Mutating a minibinder against YjcQ

The target is the YjcQ protein from Bacillota, or possibly one domain of it.

Target sequence: MELDAKQKVLLAIYTEYQKDLPDMEREISFKNLDLDNKIFRIAIDKLQNEQMINGATIIRGGNSHIPLHVNVGDIKMTRQGIDFVEQKLQIDRTLTGVEKVKVISQNATKWGWEQLKDLAAKVLSEMLK

Starting minibinder: SRTIVYNITIDEDDIEDHFREVREKAGRVIIVRKIIGGTIWYIVIYRNAQGDWVILIVEVRPN

Structure prediction before any mutation:
Amino acid sequence: MELDAKQKVLLAIYTEYQKDLPDMEREISFKNLDLDNKIFRIAIDKLQNEQMINGATIIRGGNSHIPLHVNVGDIKMTRQGIDFVEQKLQIDRTLTGVEKVKVISQNATKWGWEQLKDLAAKVLSEMLK
Amino acid sequence: SRTIVYNITIDEDDIEDHFREVREKAGRVIIVRKIIGGTIWYIVIYRNAQGDWVILIVEVRPN
């Protein structure tokens, strides 16, 4: 089953958000997620418009509807975004952050999405220190 | 009209592609390069669709 770009970005943000100290600027990038840069910026814009995330800065050009740049460092998950991901992946809301990230890692493996597997592994490593 | 200032950080490897896109999508643009304290900065100035002046203060992150 294939994920679209918007879903991929949302899952990555959700995963990073489980940390006590998320670092969205470092972790949520088109390079880390292996997405086209333009597609990544559009995904952030859409997620914010749909109220799945909050806090992105969308910088637009003169006569283009495509964002020229997005600052992601202050992104937070909304309740709607959390509920969407947890319902989609059947994640029990009472699980710990570590347990939730383990579920993400298992799904990333099933989907063959190496970039999400790598992010989840990094997040687990930091949370278990 | 208003002036809007954004601070952004762009990896050194991405600068050429960023400015190609800026020139394509922002129309007329002024780009000034500065080196301050060993760090490369760009000042990018253009008008947005609302007629505001946008100033991007771009810090270049080295490889």
């Amino acid at each position: 089953m294939e994920l679209d770009a918007k879903q991929k970005v949302l899952l990555a943000i959700y995963t990073e958000y489980q940390k006590d100290l998320p670092d969205m600027e470092r972790e949520i990038s088109f390079k880390n997620l292996d997405l086209d840069n333009k597609i990544f910026r559009i995904a952030i814009d859409k997620l914010q418009n749909e109220q799945m995330i909050n806090g992105a800065t969308i910088i637009r050009g003169g006569n283009s509807h495509i964002p020229l740049h997005v600052n992601v460092g202050d992104i937070k998950m909304t309740r709607q975004g959390i509920d969407f991901v947890e319902q989609k992946l059947q994640i029990d809301r009472t699980l710990t952050g570590v347990e939730k990230v383990k579920v993400i890692s298992q799904n990333a493996t099933k989907w063959g999405w190496e970039q999400l597997k790598d992010l989840a592994a990094k997040v687990l490593s930091e949370m278990l220190k | 009209s208003r002036t809007i200032v954004y601070n952004i950080t762009i990896d050194e490897d991405d600068i050429e592609d960023h400015f190609r896109e800026v020139r394509e999508k922002a129309g007329r643009v002024i780009i000034v390069r500065k080196i301050i304290g060993g760090t490369i900065w760009y000042i990018v100035i253009y008008r947005n669709a609302q007629g505001d002046w946008v100033i991007l203060i771009v810090e270049v992150r080295p490889n």

All structures and binding effects here are computed predictions, not experimental findings.

Step 1. The starting design, the first reference, receives T9S and Y46H. In its first strand, T9 grazes target E25 and H69. In its third, Y46 hydrogen-bonds to the backbone of target R60 and rests against G61 and L68. The variant is dropped, as it is predicted to bind far worse. No reliable pose emerges. Histidine may be too short to replace tyrosine's hydrogen bond and packing, though T9S could also contribute.

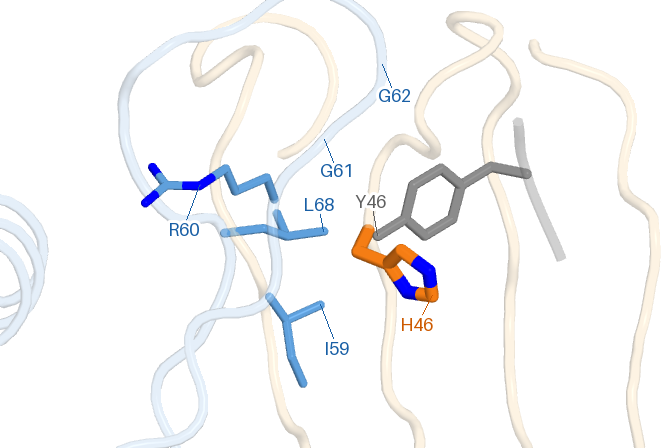
Y46H overlaid on the reference pose near target R60, G61 and L68, with the old side chain gray, the new one orange and target residues blue. Only one of the repeated predictions is pictured each time, with dashes for its possible hydrogen bonds; the text goes by what most predictions agree on, which may be fewer bonds.

Step 2. The mutations are H18F and N48D. Binder H18, in the helix, has no stable contact, and N48, in the third strand, brushes target R60, G61 and G62. The variant behaves in the model as an improved binder and becomes the reference. F18 lightly touches target L68 and H69, while D48 brushes R60 and G61. A nonpolar ring may suit the leucine, and a negative charge the nearby arginine, but such faint contacts do not settle which mutation helps.

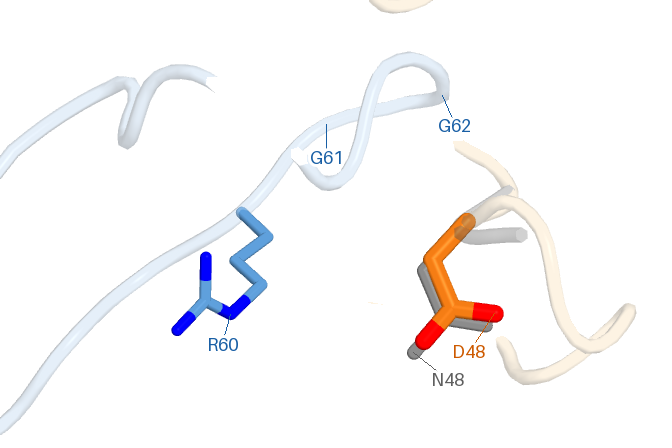
N48D beside target R60, G61 and G62.

Step 3. D14N and F18I both alter the binder's helix. D14 lies against target F30 and forms a salt bridge with K31, and F18 grazes L68 and H69. The variant's predicted grip loosens greatly, and the reference stands. The model cannot place this binder with confidence. The pair removes a charge and an aromatic ring together, so their effects cannot be separated.

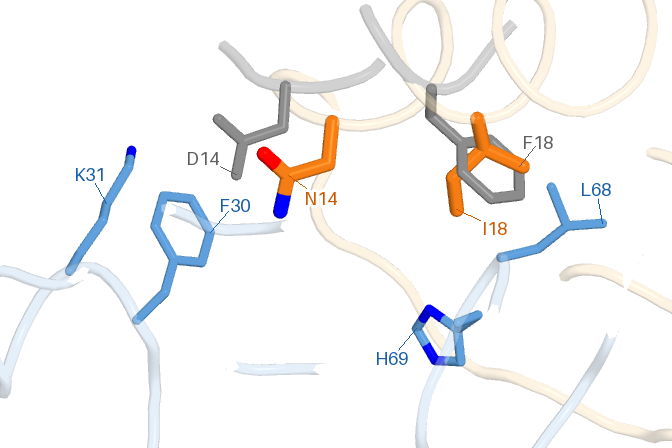
D14N and F18I with target F30, K31, L68 and H69.

Step 4. The binder receives A49S, in a loop that meets target G62, and L56I, in the fourth strand where it covers target I59. Owing to this pair, the modelled complex weakens greatly, and neither mutation is kept. Both new residues retain the old contacts, although binder Y46 stops packing against target R60. These small differences do not explain so large a loss.

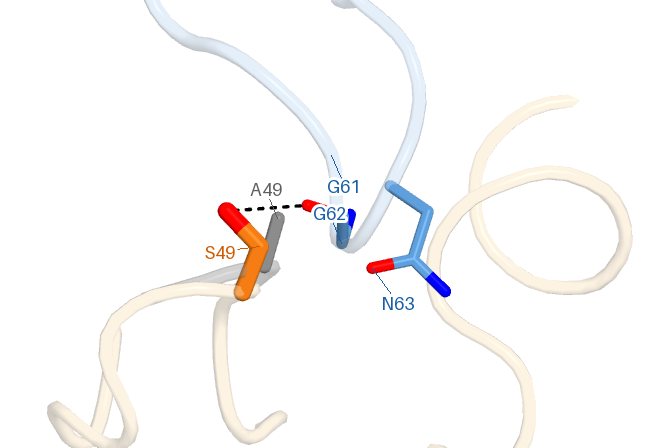
A49S beside target G61, G62 and N63.

Step 5. T9S is paired with E21R. Binder T9 skims target E25 and H69, while E21, in the helix, forms a salt bridge with target R41. Scored against the target, the variant shows a large loss in predicted affinity and is discarded. It has no dependable pose. Arginine in place of glutamate would face R41 with a like charge, a plausible cause, although T9S is again present.

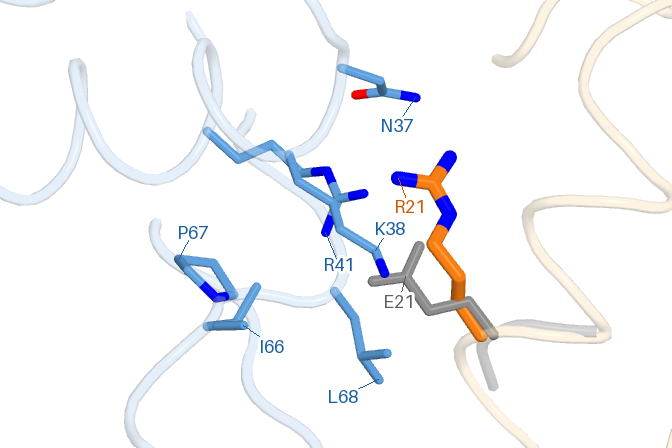
E21R overlaid on the reference pose near target K38, R41 and L68.

Step 6. The mutations are I8T and E21P. Binder I8, in the first strand, leans on target H69, and E21 pairs with R41. This variant is predicted to bind far worse and is set aside. No convincing complex is found. Proline cannot form the salt bridge and tends to disrupt helices, while threonine offers H69 less nonpolar surface. Either could be costly.

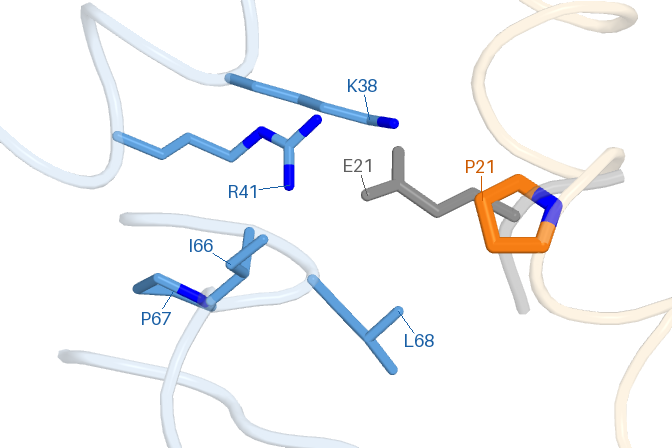
E21P overlaid on the reference pose near target K38, R41 and L68.

Step 7. Y6E and I10V change the binder's first strand, where Y6 lies over target T57 and I59, and I10 touches H69. The variant behaves computationally as a severely compromised binder, so the reference is unchanged. Its placement is uncertain. A charged glutamate is probably a poor substitute for a ring against isoleucine, and the shorter valine may fall short of H69.

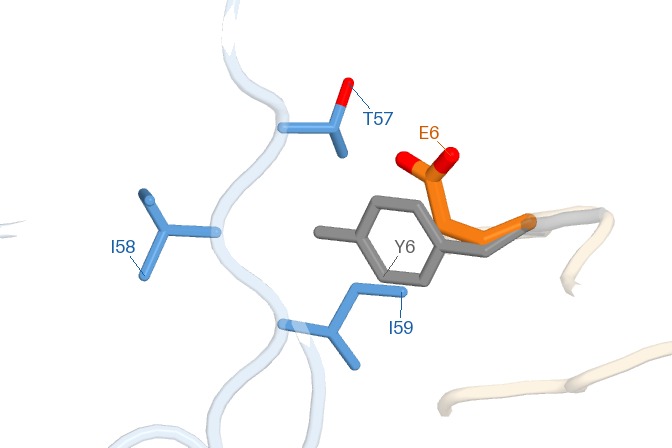
Y6E overlaid on the reference pose near target T57, I58 and I59.

Step 8. F18V and E21D shorten two side chains on the binder's helix, the first in light contact with target L68 and H69, the second bridged to R41. The modelled grip loosens sharply, and both are rejected. No trustworthy pose results. Aspartate keeps the charge but may not reach R41. As in step 3, the ring at position 18 is also gone, so that loss may matter too.

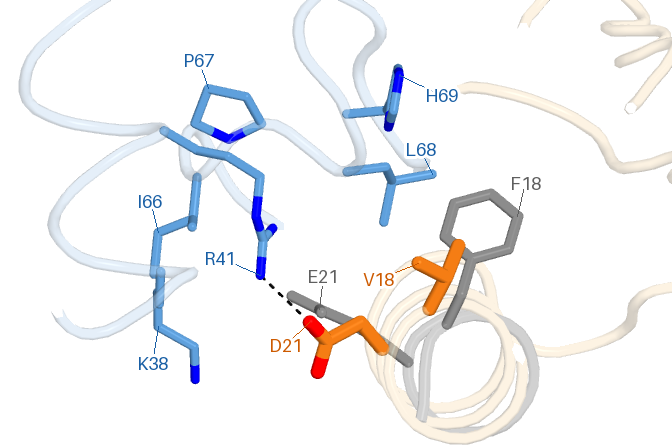
F18V and E21D with target R41, L68 and H69.

Step 9. The mutations are D11Y and V22I. Binder D11, in the first strand, forms a salt bridge with target K31, and V22, in the helix, packs against L68. With these changes the predicted complex weakens, and the reference stays. Y11 finds no lasting contact, I22 still meets L68, and binder R61 gains a salt bridge with target E25. Losing the charge pair with K31 is the likelier cause.

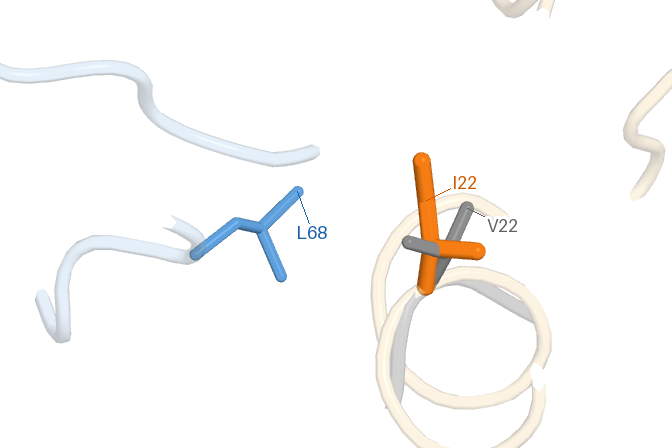
V22I beside target L68.

Step 10. V22S and A26E lie in the binder's helix, where V22 rests on target L68 and A26 just reaches G62. The variant shows essentially no change in computed affinity and is not adopted. S22 hardly touches L68, but E26 packs against G61 and L68 and hydrogen-bonds to the G62 backbone. Binder I10 loses target H69, and binder K25 loses its backbone hydrogen bond with G62. Gains and losses may cancel.

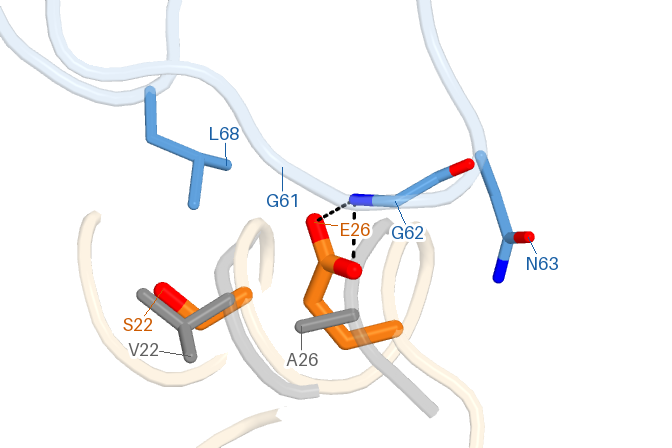
V22S and A26E with target G61, G62, N63 and L68.

Step 11. The binder's helix receives D14V and A26S. D14 contacts target F30 and pairs with K31, while A26 grazes G62. This variant is predicted to bind better and is kept as the new reference. V14 still packs on F30, binder D13 takes up a salt bridge with K31, and S26 hydrogen-bonds to the G62 backbone. Valine plausibly suits the aromatic ring, and a hydroxyl suits the exposed backbone of a glycine, though the credit cannot be divided. The charge at position 14 appears dispensable, which casts more suspicion on F18I in step 3.

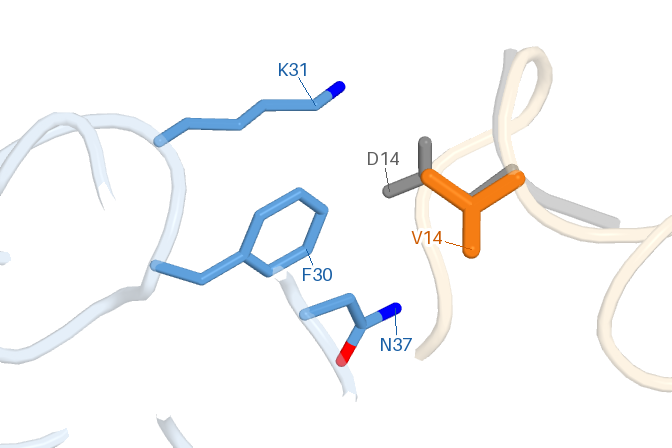
D14V beside target F30, K31 and N37.

Step 12. The mutations are D11F and Y46W. Binder D11 pairs with target K31, while Y46 hydrogen-bonds to the R60 backbone and packs against R60, G61 and L68. The variant is modelled as a much poorer binder and is discarded. F11 lies against target S29, F30 and K31 without a salt bridge, and W46 retains only L68. Binder T9 and R61 gain hydrogen bonds to target E25, and binder K25 meets target G61 and moves clear of K38. These gains apparently cannot replace the polar contacts lost at positions 11 and 46.

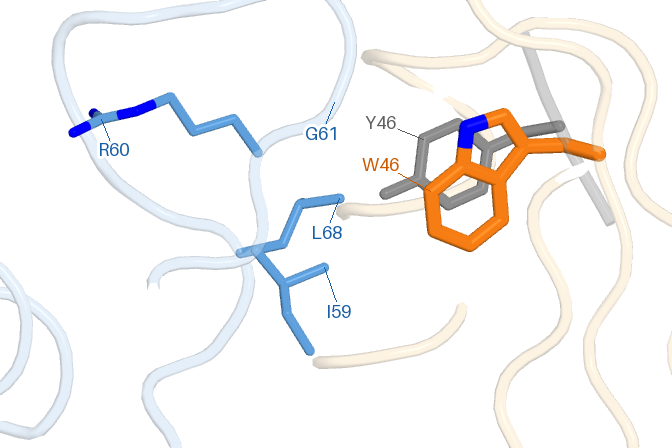
Y46W with target I59, R60, G61 and L68.

Step 13. K25Q is combined with Y46N. In the binder's helix, K25 makes backbone hydrogen bonds with target G62 and N63 and packs on S64 and L68, but sits near the like charge of K38. Y46 holds target R60, G61 and L68. The predicted grip loosens, and the reference remains. Q25 keeps the contacts with G62, N63, S64 and L68 and adds hydrogen bonds to the G61 and I66 backbones, while binder E21 now touches K38. However, N46 only skims G61, and binder L56 leaves target I59. The loss of tyrosine's reach and ring surface is the likelier problem.

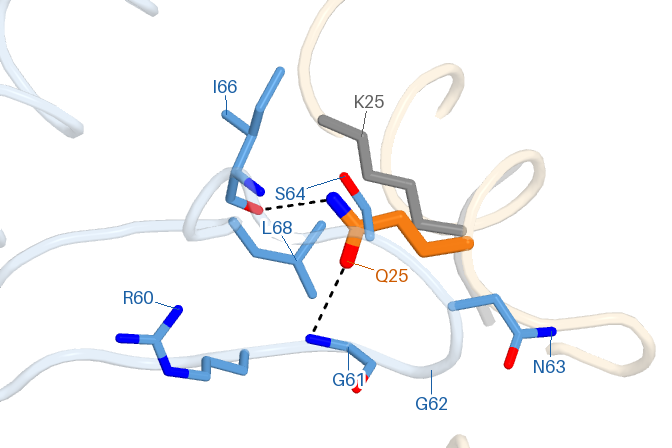
K25Q with target G61, G62, N63, S64, I66 and L68.

Step 14. The mutations are F18E and E21D. Both original binder residues now pack against target L68, and E21 also pairs with R41. Owing to these changes, the computed complex weakens greatly, and neither is retained. The binder has no well-defined pose. F18E would put a charge against leucine, and aspartate may again be too short for R41.

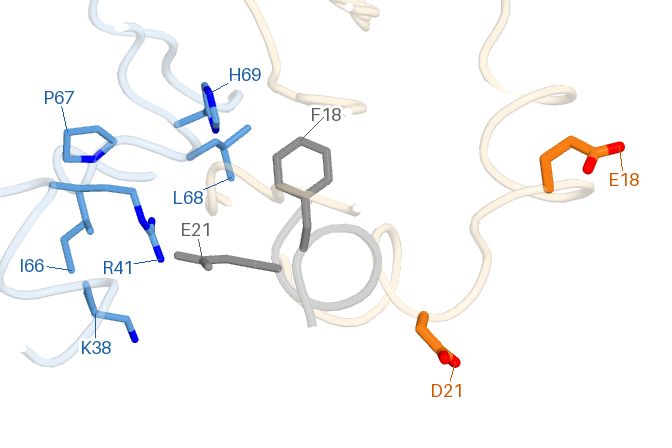
F18E and E21D overlaid on the reference pose near target R41, L68 and H69.

Step 15. D11Y and E21W replace two binder acids, which pair with target K31 and R41 respectively; E21 also touches L68. The variant suffers a large loss in predicted affinity and is dropped. Y11 merely brushes K31, W21 packs against target I66 and L68, and binder K25 no longer sits close to K38. Both salt bridges are gone, and aromatic packing seems unable to compensate.

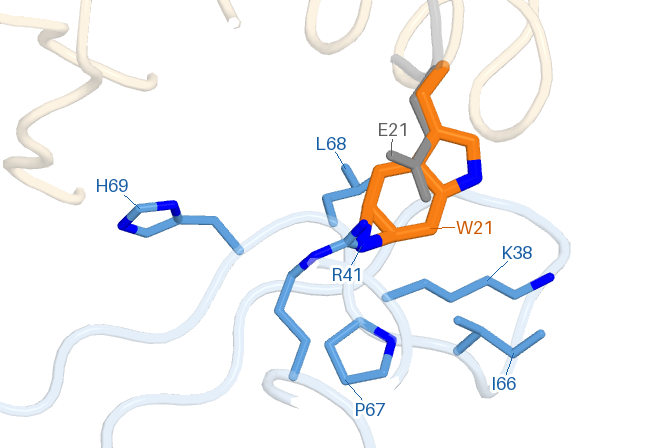
E21W with target R41, I66 and L68.

Step 16. K25Q is paired with A49H. Binder K25 lies along target G62, N63, S64 and L68, near the positive K38, and A49 touches only G62. The variant is expected to bind better and becomes the reference. Q25 hydrogen-bonds to the backbones of target G62, N63 and I66 and packs on N63 and L68. H49 spreads across R60, G62, N63 and S64 and forms a backbone hydrogen bond with G61, although binder L56 loses I59. Relief of charge repulsion and fuller coverage of the target loop may both help. Since K25Q also appears in step 13, the different outcome points to keeping Y46, adding H49, or both.

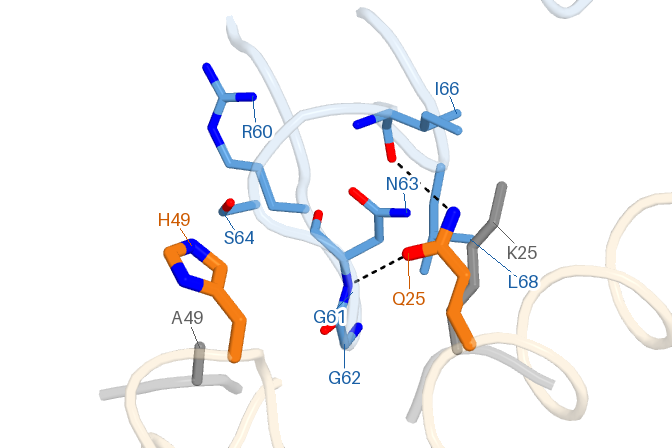
K25Q and A49H with target R60, G61, G62, N63, S64, I66 and L68.

Step 17. The mutations are V14I and D48N. Binder V14 rests on target F30, and D48 on G61. The variant behaves in the model as roughly equivalent to the reference, which is retained. I14 and N48 keep the same partners, suggesting that both positions tolerate conservative changes. Restoring asparagine at little apparent cost hints that H18F mattered more in step 2, though the surrounding sequence has since changed.

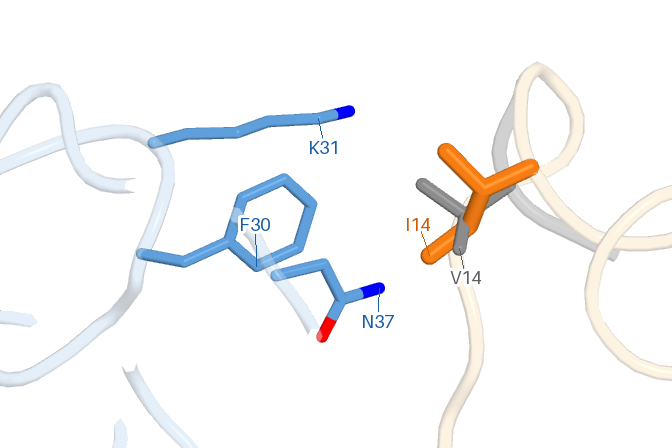
V14I beside target F30, K31 and N37.

Step 18. D11Y and D13V replace the binder aspartates that form salt bridges with target K31. The predicted grip loosens, and the variant is not kept. Y11 packs against target F30 and K31, and V13 barely reaches F30. Binder Q25 trades its hydrogen bond to the N63 backbone for one to G61, and binder R61 pairs with target E25. K31 is left without its acidic partners, which probably explains the decline.

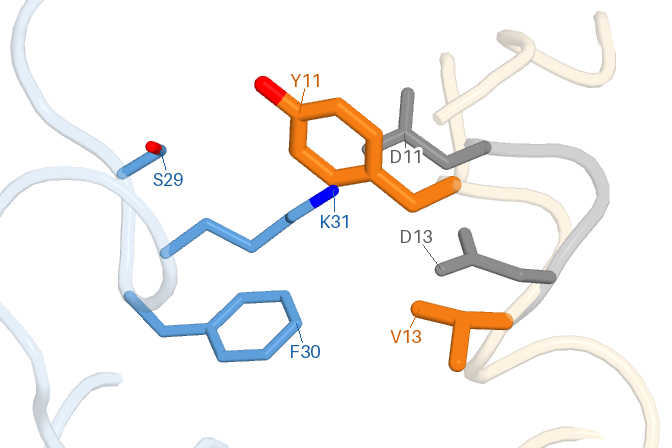
D11Y and D13V with target S29, F30 and K31.

The best design overall is the reference from step 16, carrying D14V, H18F, K25Q, A26S, N48D and A49H. It is predicted to bind far better than the starting design, with a confidently modelled interface.

Final minibinder: SRTIVYNITIDEDVIEDFFREVREQSGRVIIVRKIIGGTIWYIVIYRDHQGDWVILIVEVRPN

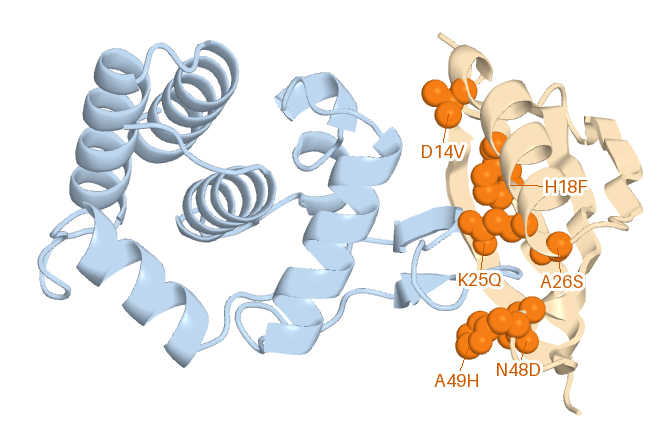
The whole final complex, with the target pale blue, the binder pale orange and side chains that differ from the start shown as orange spheres.

The predictions favor a binder that offers acids to the target's positive side chains: glutamate at binder position 21 for target R41, and aspartates at 11 and 13 for K31. They favor nonpolar packing beside these pairs, with valine or isoleucine at 14 against target F30, and phenylalanine at 18, supported by V22, against L68. Along the binder's first strand, Y6 covers target T57 and I59, N7 makes a backbone hydrogen bond with N71, and I8 and I10 meet H69.

The target loop from R60 to I66 appears to want hydrogen-bond partners for its backbone, together with close packing. Tyrosine at binder position 46, glutamine at 25, serine at 26 and histidine at 49 supply these, while position 48 accepts aspartate or asparagine.

Because mutations are tested in pairs, individual assignments remain inferences. With that limit, the predictions argue against replacing Y46 or E21, even with similar residues, trading D11 for an aromatic ring, shrinking or charging F18, and putting an acid at position 6. A positive charge facing target K38 or R41 is also best avoided.